# Fitting a nanobody to a bacterial nucleotidyl transferase domain

The surface covered by this nanobody was a stretch of helix and two neighbouring loops on a bacterial polymerase nucleotidyl transferase domain-containing protein. The helix mixed greasy leucine, isoleucine and proline side chains with polar and charged ones, while the loops added tyrosine, proline, asparagine and glycine.

Target sequence: MIDLNKIKSILIQLKPELLLKYPIASIGLFGSVVRDDFNTNSDIDIIVDFNGNIGIEFVTLAEELEQKLNRKVDLVSRGGIKQKYFNVIEPEIIYV

Starting nanobody: QVQLQESGGGLVQAGGSLRLSCAASGTIVSIDAMGWYRQAPGKEREFVAAITSDGTIPYADSVKGRFTISRDNAKNTVYLQMNSLKPEDTAVYYCAVRLRLRGEPNPKVYWGQGTQVTVSS

Backbone model:
């Protein structure tokens, strides 16, 4: 079973390439992957904050992450969620 | 204002070596990452190598063991040493630099104009 430490390691190795392709300010893991209820059917929840314009590249980024992690990714934009929902997940976010 | 000065491309025989360089100049406050992409005619631009300020150095699988990326922080310059070159390495090589300018709150990525590398058999 893939675990949090393995997913973190993959993202750390990917980050330099992603920083050069996308206007990423931060990238983090949240949801079941950082909690004790992660299982073989769980998606990997990733939150990204952008410091520039993003359009179709959001879909491209999600597909690239899914390919590299070999698992479905639920990609969330920090700017695309309401502050109330961010307040709920913020304490568990593990940034890479 | 940022300028990226790329150099080191050219024509080389298969098995040969080239060293690309890319120097960033301007009112630069910080550089987060530097790297190289390449694009062969009729193909999509592909990642080659990158180096971050924290020292992570990924390479594309197709160049591992043959290419080495390095940087000189005093000169804001990234290098790509390309050894054991193959005809498949023929492409325009683009420098990419993620940096923050004085007076700007966020870093941005700047791209060079590209330098042609041609490897003949």
């Amino acid at each position: 079973m893939i675990d949090l430490n393995k997913i973190k390691s993959i993202l750390i190795q990917l980050k330099p390439e992603l920083l050069l392709k996308y206007p990423i300010a931060s990238i983090g893991l949240f949801g079941s992957v950082v909690r004790d209820d992660f299982n073989t059917n769980s998606d990997i929840d990733i939150i990204v904050d952008f410091n520039g314009n993003i359009g179709i590249e959001f879909v491209t980024l999600a597909e690239e992450l899914e390919q590299k992690l070999n698992r479905k990714v639920d990609l969330v934009s920090r700017g695309g969620i309401k502050q109330k929902y961010f307040n709920v997940i913020e304490p568990e976010i593990i940034y890479v | 204002q940022v300028q990226l000065q790329e150099s080191g491309g050219g024509l080389v025989q298969a098995g040969g070596s080239l060293r690309l360089s890319c120097a960033a100049s301007g009112t630069i406050v910080s550089i987060d990452a530097m790297g190289w992409y390449r694009q062969a005619p009729g193909k999509e631009r592909e990642f080659v190598a990158a180096i971050t300020s924290d020292g992570t150095i990924p390479y594309a699988d197709s160049v591992k063991g043959r290419f080495t990326i390095s940087r000189d922080n005093a000169k804001n310059t990234v290098y790509l040493q390309m050894n054991s070159l193959k005809p498949e390495d023929t492409a325009v090589y683009y420098c990419a630099v993620r940096l923050r300018l004085r007076g700007e709150p966020n870093p941005k990525v700047y791209w060079g104009q590209g330098t042609q590398v041609t490897v003949s058999s």

All structures and changes in binding described here were computed, not measured. Residues are numbered sequentially along each chain, without an antibody numbering scheme, and CDR1, CDR2 and CDR3 are the nanobody's variable loops. Each trial modified the running best, initially the starting nanobody, which could not be placed on the target with confidence.

## 1. Pro58 to tyrosine

Tyrosine in place of Pro58, in the binder's CDR2, reduced predicted binding. A large aromatic side chain replaced a compact, rigid ring, but neither version had a reliable placement from which to read contacts.

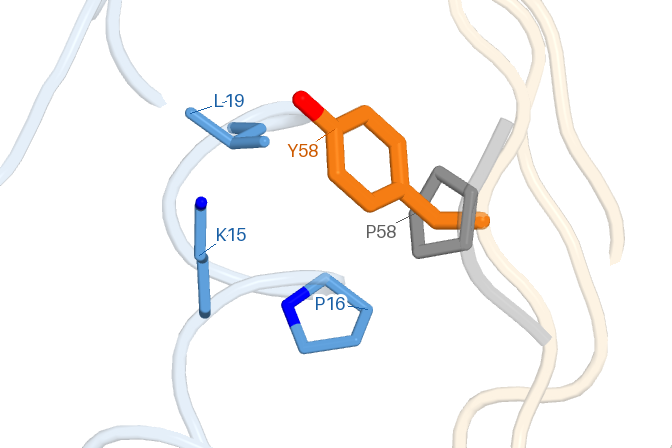
Tyrosine (orange) in place of Pro58 (gray), with target Lys15, Pro16 and Leu19 (blue) and the old binder laid onto the new pose. Each close-up shows one of several predicted models, with close polar atoms joined by dashes; the description keeps to bonds found in a majority of the models.

## 2. Pro58 to tryptophan, Arg98 to proline

With tryptophan in place of Pro58 and proline in place of Arg98 in CDR3, computed binding went down. The pair added bulk to one loop and took a positive charge from another. The placement stayed uncertain, and neither substitution could be blamed alone.

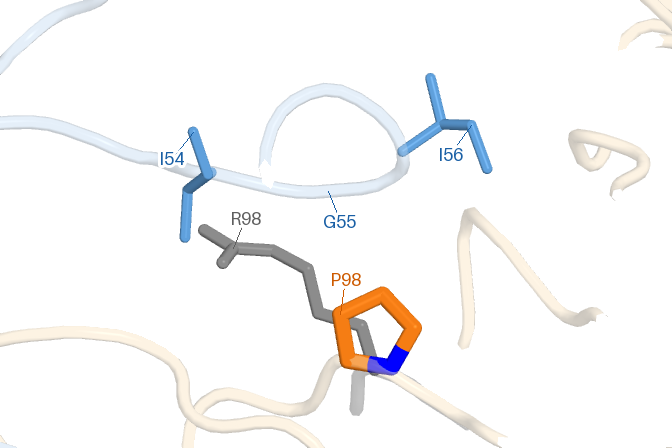
Proline in place of Arg98, with target Ile54, Gly55 and Ile56.

## 3. Gly35 to leucine

Leucine in place of Gly35, at the end of CDR1, weakened the modelled interaction. It put a branched hydrophobic side chain where there had been none, with no dependable contacts to explain the loss.

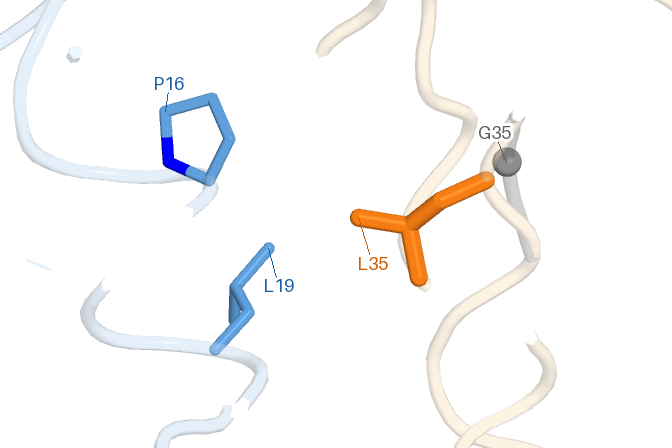
Leucine in place of Gly35, shown with target Pro16 and Leu19.

## 4. Ala33 to proline, Gly35 to serine

This trial put proline in place of Ala33 and serine in place of Gly35, and predicted affinity fell. Both substitutions narrowed the backbone shapes open to CDR1, yet the binder's position remained unresolved.

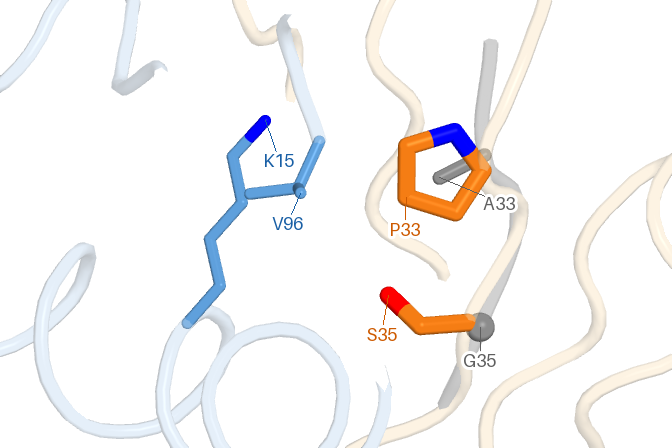
Proline and serine in place of Ala33 and Gly35, with target Lys15 and Val96.

## 5. Ala96 to phenylalanine

With phenylalanine in place of Ala96, at the base of CDR3, predicted binding was weaker. The aromatic ring offered much more hydrophobic surface than a methyl group, but no convincing interface formed.

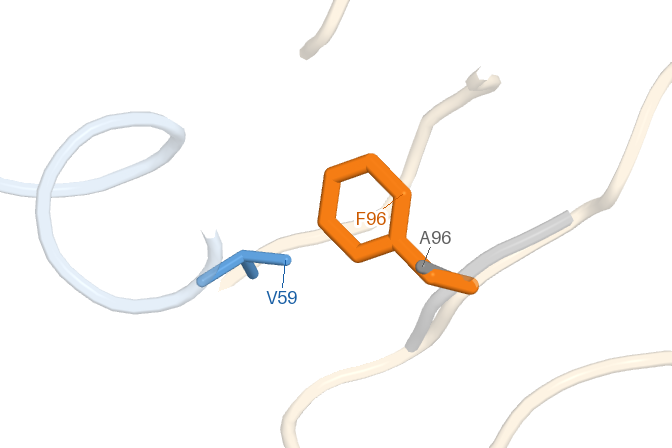
Phenylalanine in place of Ala96, with target Val59.

## 6. Met34 to isoleucine, Arg98 to phenylalanine

Isoleucine in place of Met34 in CDR1, together with phenylalanine in place of Arg98, lowered computed binding. One exchanged a flexible hydrophobic chain for a branched one, and the other a charge for a ring. The model was too uncertain to show why this hurt.

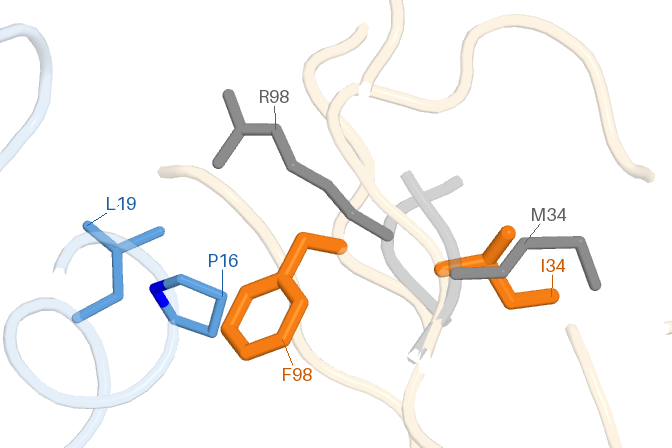
Isoleucine and phenylalanine in place of Met34 and Arg98, with target Pro16 and Leu19.

## 7. Ala50 to aspartate, Arg98 to leucine

Aspartate went in place of Ala50 in CDR2 and leucine in place of Arg98, and the modelled interaction got weaker. Both shifted the binder's charge in the negative direction, though without a settled pose the role of charge was unknown.

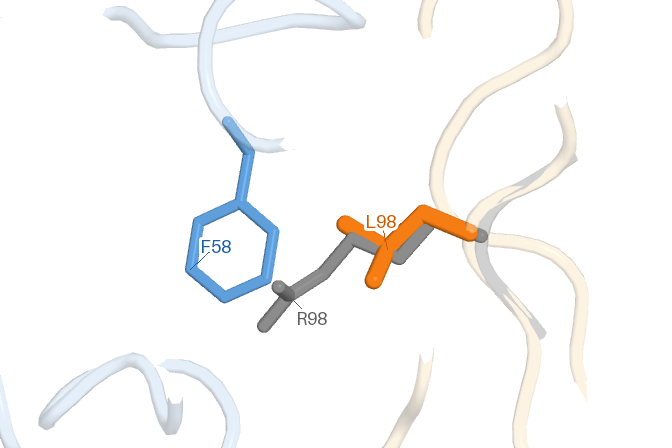
Leucine in place of Arg98, with target Phe58.

## 8. Ala50 to leucine, Arg98 to glycine

With leucine in place of Ala50 and glycine in place of Arg98, predicted affinity fell. CDR2 gained greasy bulk while CDR3 lost a long hydrogen-bonding side chain. Again, no contacts could be trusted.

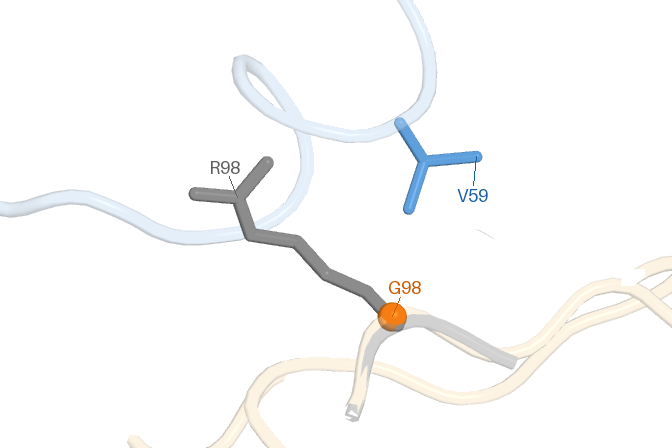
Glycine in place of Arg98, with target Val59.

## 9. Gly35 to tyrosine

Tyrosine in place of Gly35 reduced predicted binding. Taken with the leucine result, this suggested that the position tolerated bulk poorly, although there was no firm structure to confirm it.

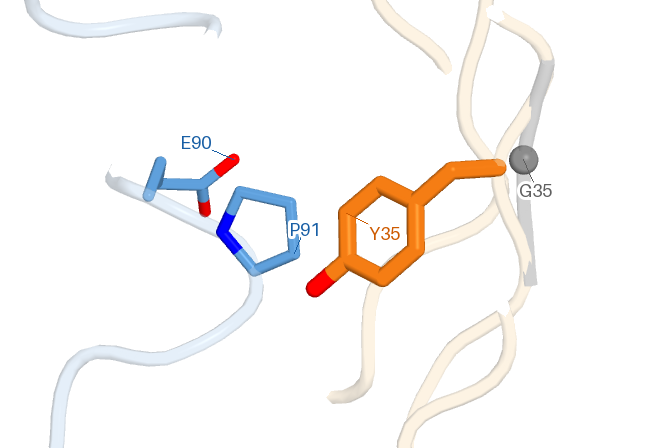
Tyrosine in place of Gly35, shown with target Glu90 and Pro91.

## 10. Ala96 to tyrosine

Putting tyrosine in place of Ala96 sent computed binding down. The pose was still doubtful, but two aromatic rings had now lost to alanine here, hinting at limited room.

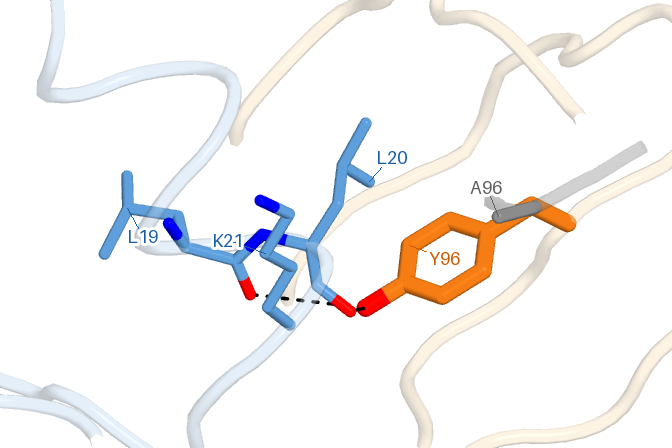
Tyrosine in place of Ala96, with target Leu19, Leu20 and Lys21.

## 11. Ala50 to tryptophan

Tryptophan in place of Ala50 made predicted binding weaker. Even this large ring system did not anchor the binder at a definite site, and the starting design remained the running best.

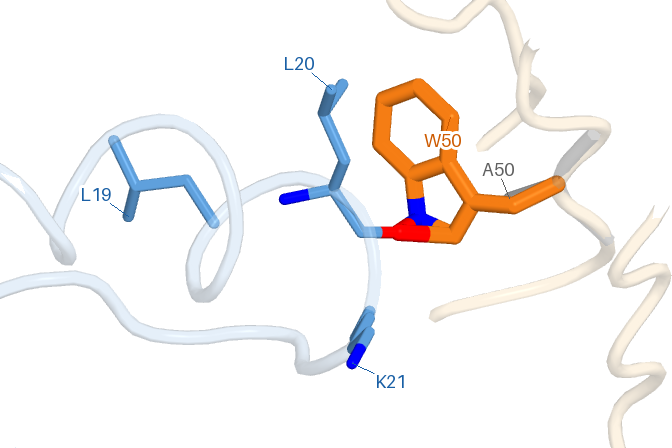
Tryptophan in place of Ala50, with target Leu19, Leu20 and Lys21.

## 12. Pro58 to glycine

With glycine in place of Pro58, predicted affinity rose sharply, and the variant became the running best. For the first time, the binder had a well-defined position on the target.

Gly58 itself only grazed Gln13 and Pro16 on the target helix, so its own contacts hardly explained the gain. Proline locks the backbone, whereas glycine frees it and takes up almost no space. The substitution may have let CDR2 relax or the helix come closer, which would also fit the poor results with bulky tyrosine and tryptophan here.

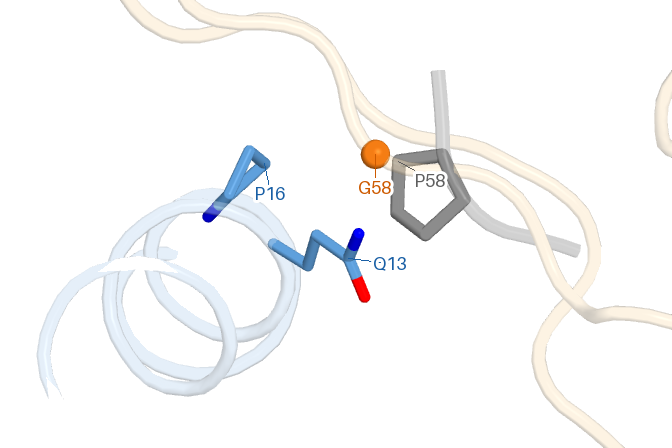
Glycine in place of Pro58, with target Gln13 and Pro16.

## 13. Asn106 to tyrosine

Tyrosine in place of Asn106, in CDR3, left predicted binding essentially unchanged. The asparagine had rested against target Gly52, and the larger tyrosine reached both Asn51 and Gly52. Covering more of this loop brought no clear benefit, so the running best kept Asn106.

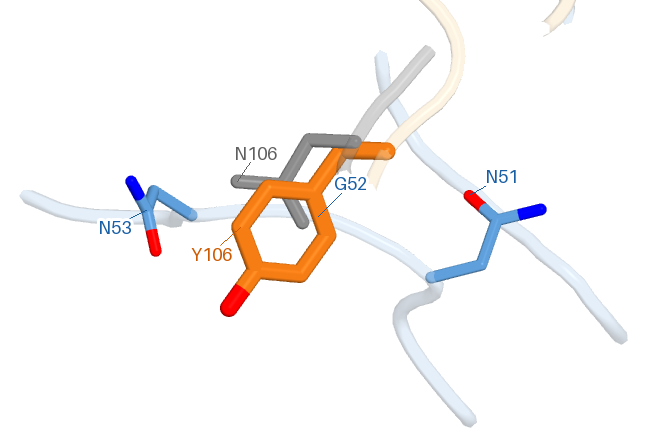
Tyrosine in place of Asn106, with target Asn51, Gly52 and Asn53.

## 14. Ala33 to proline

Proline in place of Ala33 strengthened the modelled interaction and was carried forward. Both residues lay against target Leu19 and Leu20. Proline's nonpolar ring may have fitted those leucines more snugly, or steadied CDR1 against them.

The gain came despite losses elsewhere: binder Asp54 gave up a salt bridge to target Lys15, and binder Arg98 lost its packing against target Leu20 and Tyr22. The same proline had been part of a losing pair in trial 4, but there it came with Ser35 and without Gly58, so context evidently mattered.

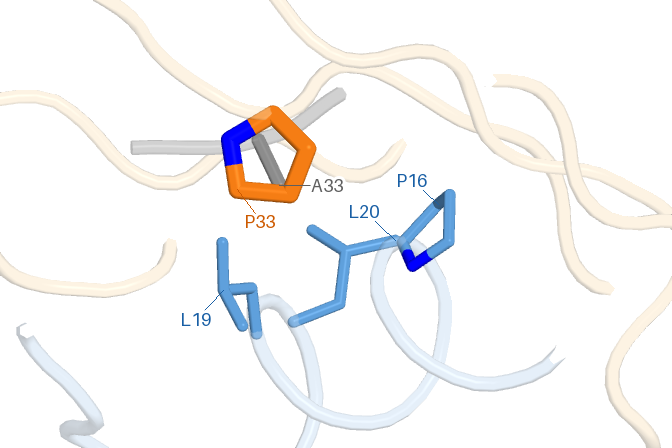
Proline in place of Ala33, with target Pro16, Leu19 and Leu20.

## 15. Thr56 to leucine, Ile57 to proline

Leucine in place of Thr56 and proline in place of Ile57, both in CDR2, improved predicted binding, and both joined the running best. Threonine had touched target Ile12 and Pro16. Leucine kept those contacts and added Lys15, whose long hydrocarbon stem can suit a greasy neighbour. Position 57 stayed peripheral, with isoleucine brushing target Gln13 and Pro16, and proline only Pro16.

Elsewhere, the binder's Tyr37 and Ala96 came to rest against target Leu20, suggesting a small adjustment in how it sat. Leucine's reach, proline's stiffness or both could have produced the gain.

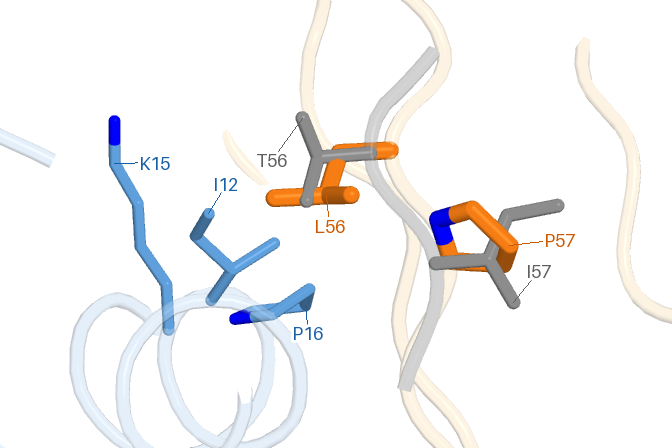
Leucine and proline in place of Thr56 and Ile57, with target Ile12, Lys15 and Pro16.

## 16. Arg98 to tryptophan

With tryptophan in place of Arg98, computed binding dropped steeply. In the running best, the arginine hydrogen-bonded to the backbone of target Leu19, Leu20 and Tyr22. It also lay against Pro23 and, once again, Leu20 and Tyr22. With tryptophan, the binder could no longer be placed reliably.

Backbone carbonyls are exposed where a helix ends, and arginine's positively charged tip can donate hydrogen bonds to several at once. Tryptophan, rigid and with a single side-chain donor, probably could not fill that role. Arg98 stayed.

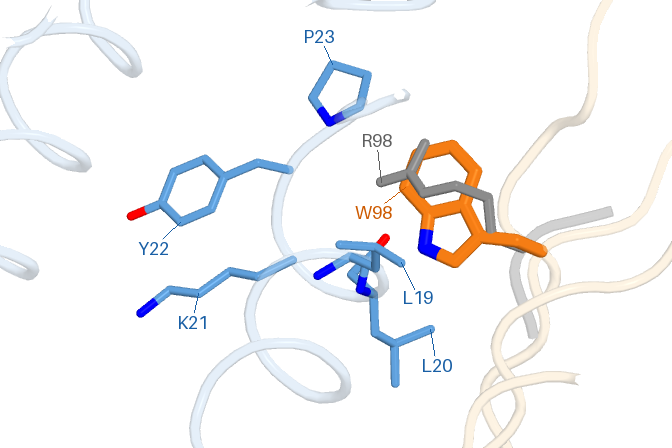
Tryptophan in place of Arg98, laid onto the earlier pose, with target Leu19 through Pro23.

## 17. Pro33 to alanine, Leu56 to threonine

Restoring alanine in place of Pro33 and threonine in place of Leu56 lowered predicted affinity. Alanine still met target Leu19 and Leu20, but threonine only skimmed Ile12 and Pro16 and lacked leucine's contact with Lys15. Looser hydrophobic packing was a plausible cause, though the two effects could not be separated. The running best kept Pro33 and Leu56.

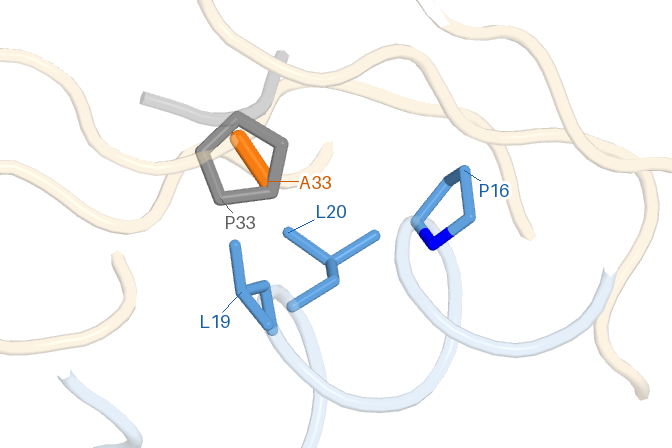
Alanine in place of Pro33, with target Pro16, Leu19 and Leu20.

## 18. Pro33 and Arg98 to phenylalanine

Phenylalanine in place of both Pro33 and Arg98 made the modelled interaction far weaker, and neither was kept. Proline had fitted against target Leu19 and Leu20 while arginine held the helix end, but the variant had no trustworthy pose. Phenylalanine's side chain cannot donate hydrogen bonds, and it may also have crowded position 33. Either could have contributed.

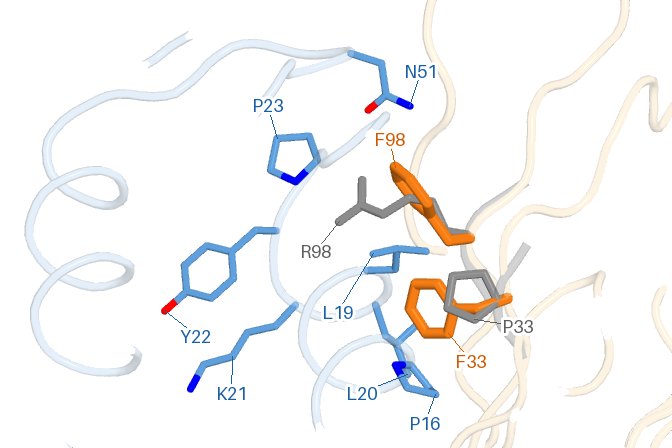
Phenylalanine in place of Pro33 and Arg98, laid onto the earlier pose, with target Pro16, Leu19 through Pro23, and Asn51.

## What the target wanted from a binder

The best design overall came from trial 15. It differed from the start by Pro33, Leu56, Pro57 and Gly58, and had a confidently modelled interface with far stronger predicted binding.

Final nanobody: QVQLQESGGGLVQAGGSLRLSCAASGTIVSIDPMGWYRQAPGKEREFVAAITSDGLPGYADSVKGRFTISRDNAKNTVYLQMNSLKPEDTAVYYCAVRLRLRGEPNPKVYWGQGTQVTVSS

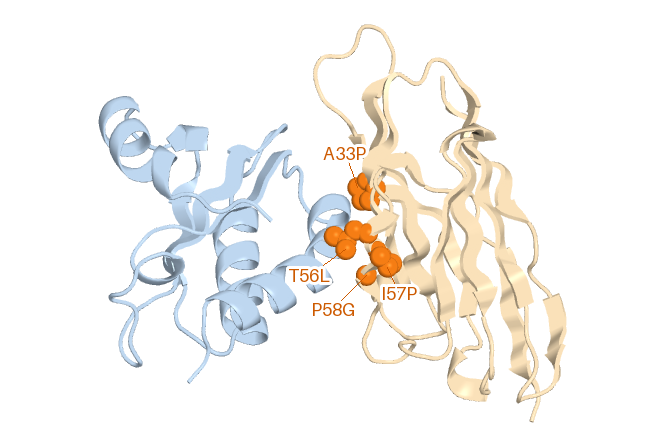
The whole final complex, with the target pale blue, the binder pale orange and side chains that differ from the start as orange spheres.

The predictions favored nonpolar cover along the target helix and a hydrogen-bonding arginine, binder Arg98, at its end. The binder's compact Pro33 met target Leu19 and Leu20, and its Tyr37 and Ala96 also touched Leu20. Its longer Leu56 spanned target Ile12, Lys15 and Pro16, with its small Ala50 and Thr52 also against Pro16. Binder Phe47 on target Glu17, and binder Asn106 and Pro107 on target Asn51, completed the interface.

The predictions also strongly favored glycine at binder position 58, despite its minimal contact. They disfavored every variant that replaced Arg98 and, at least in the starting design, bulky side chains at positions 35, 50, 58 and 96.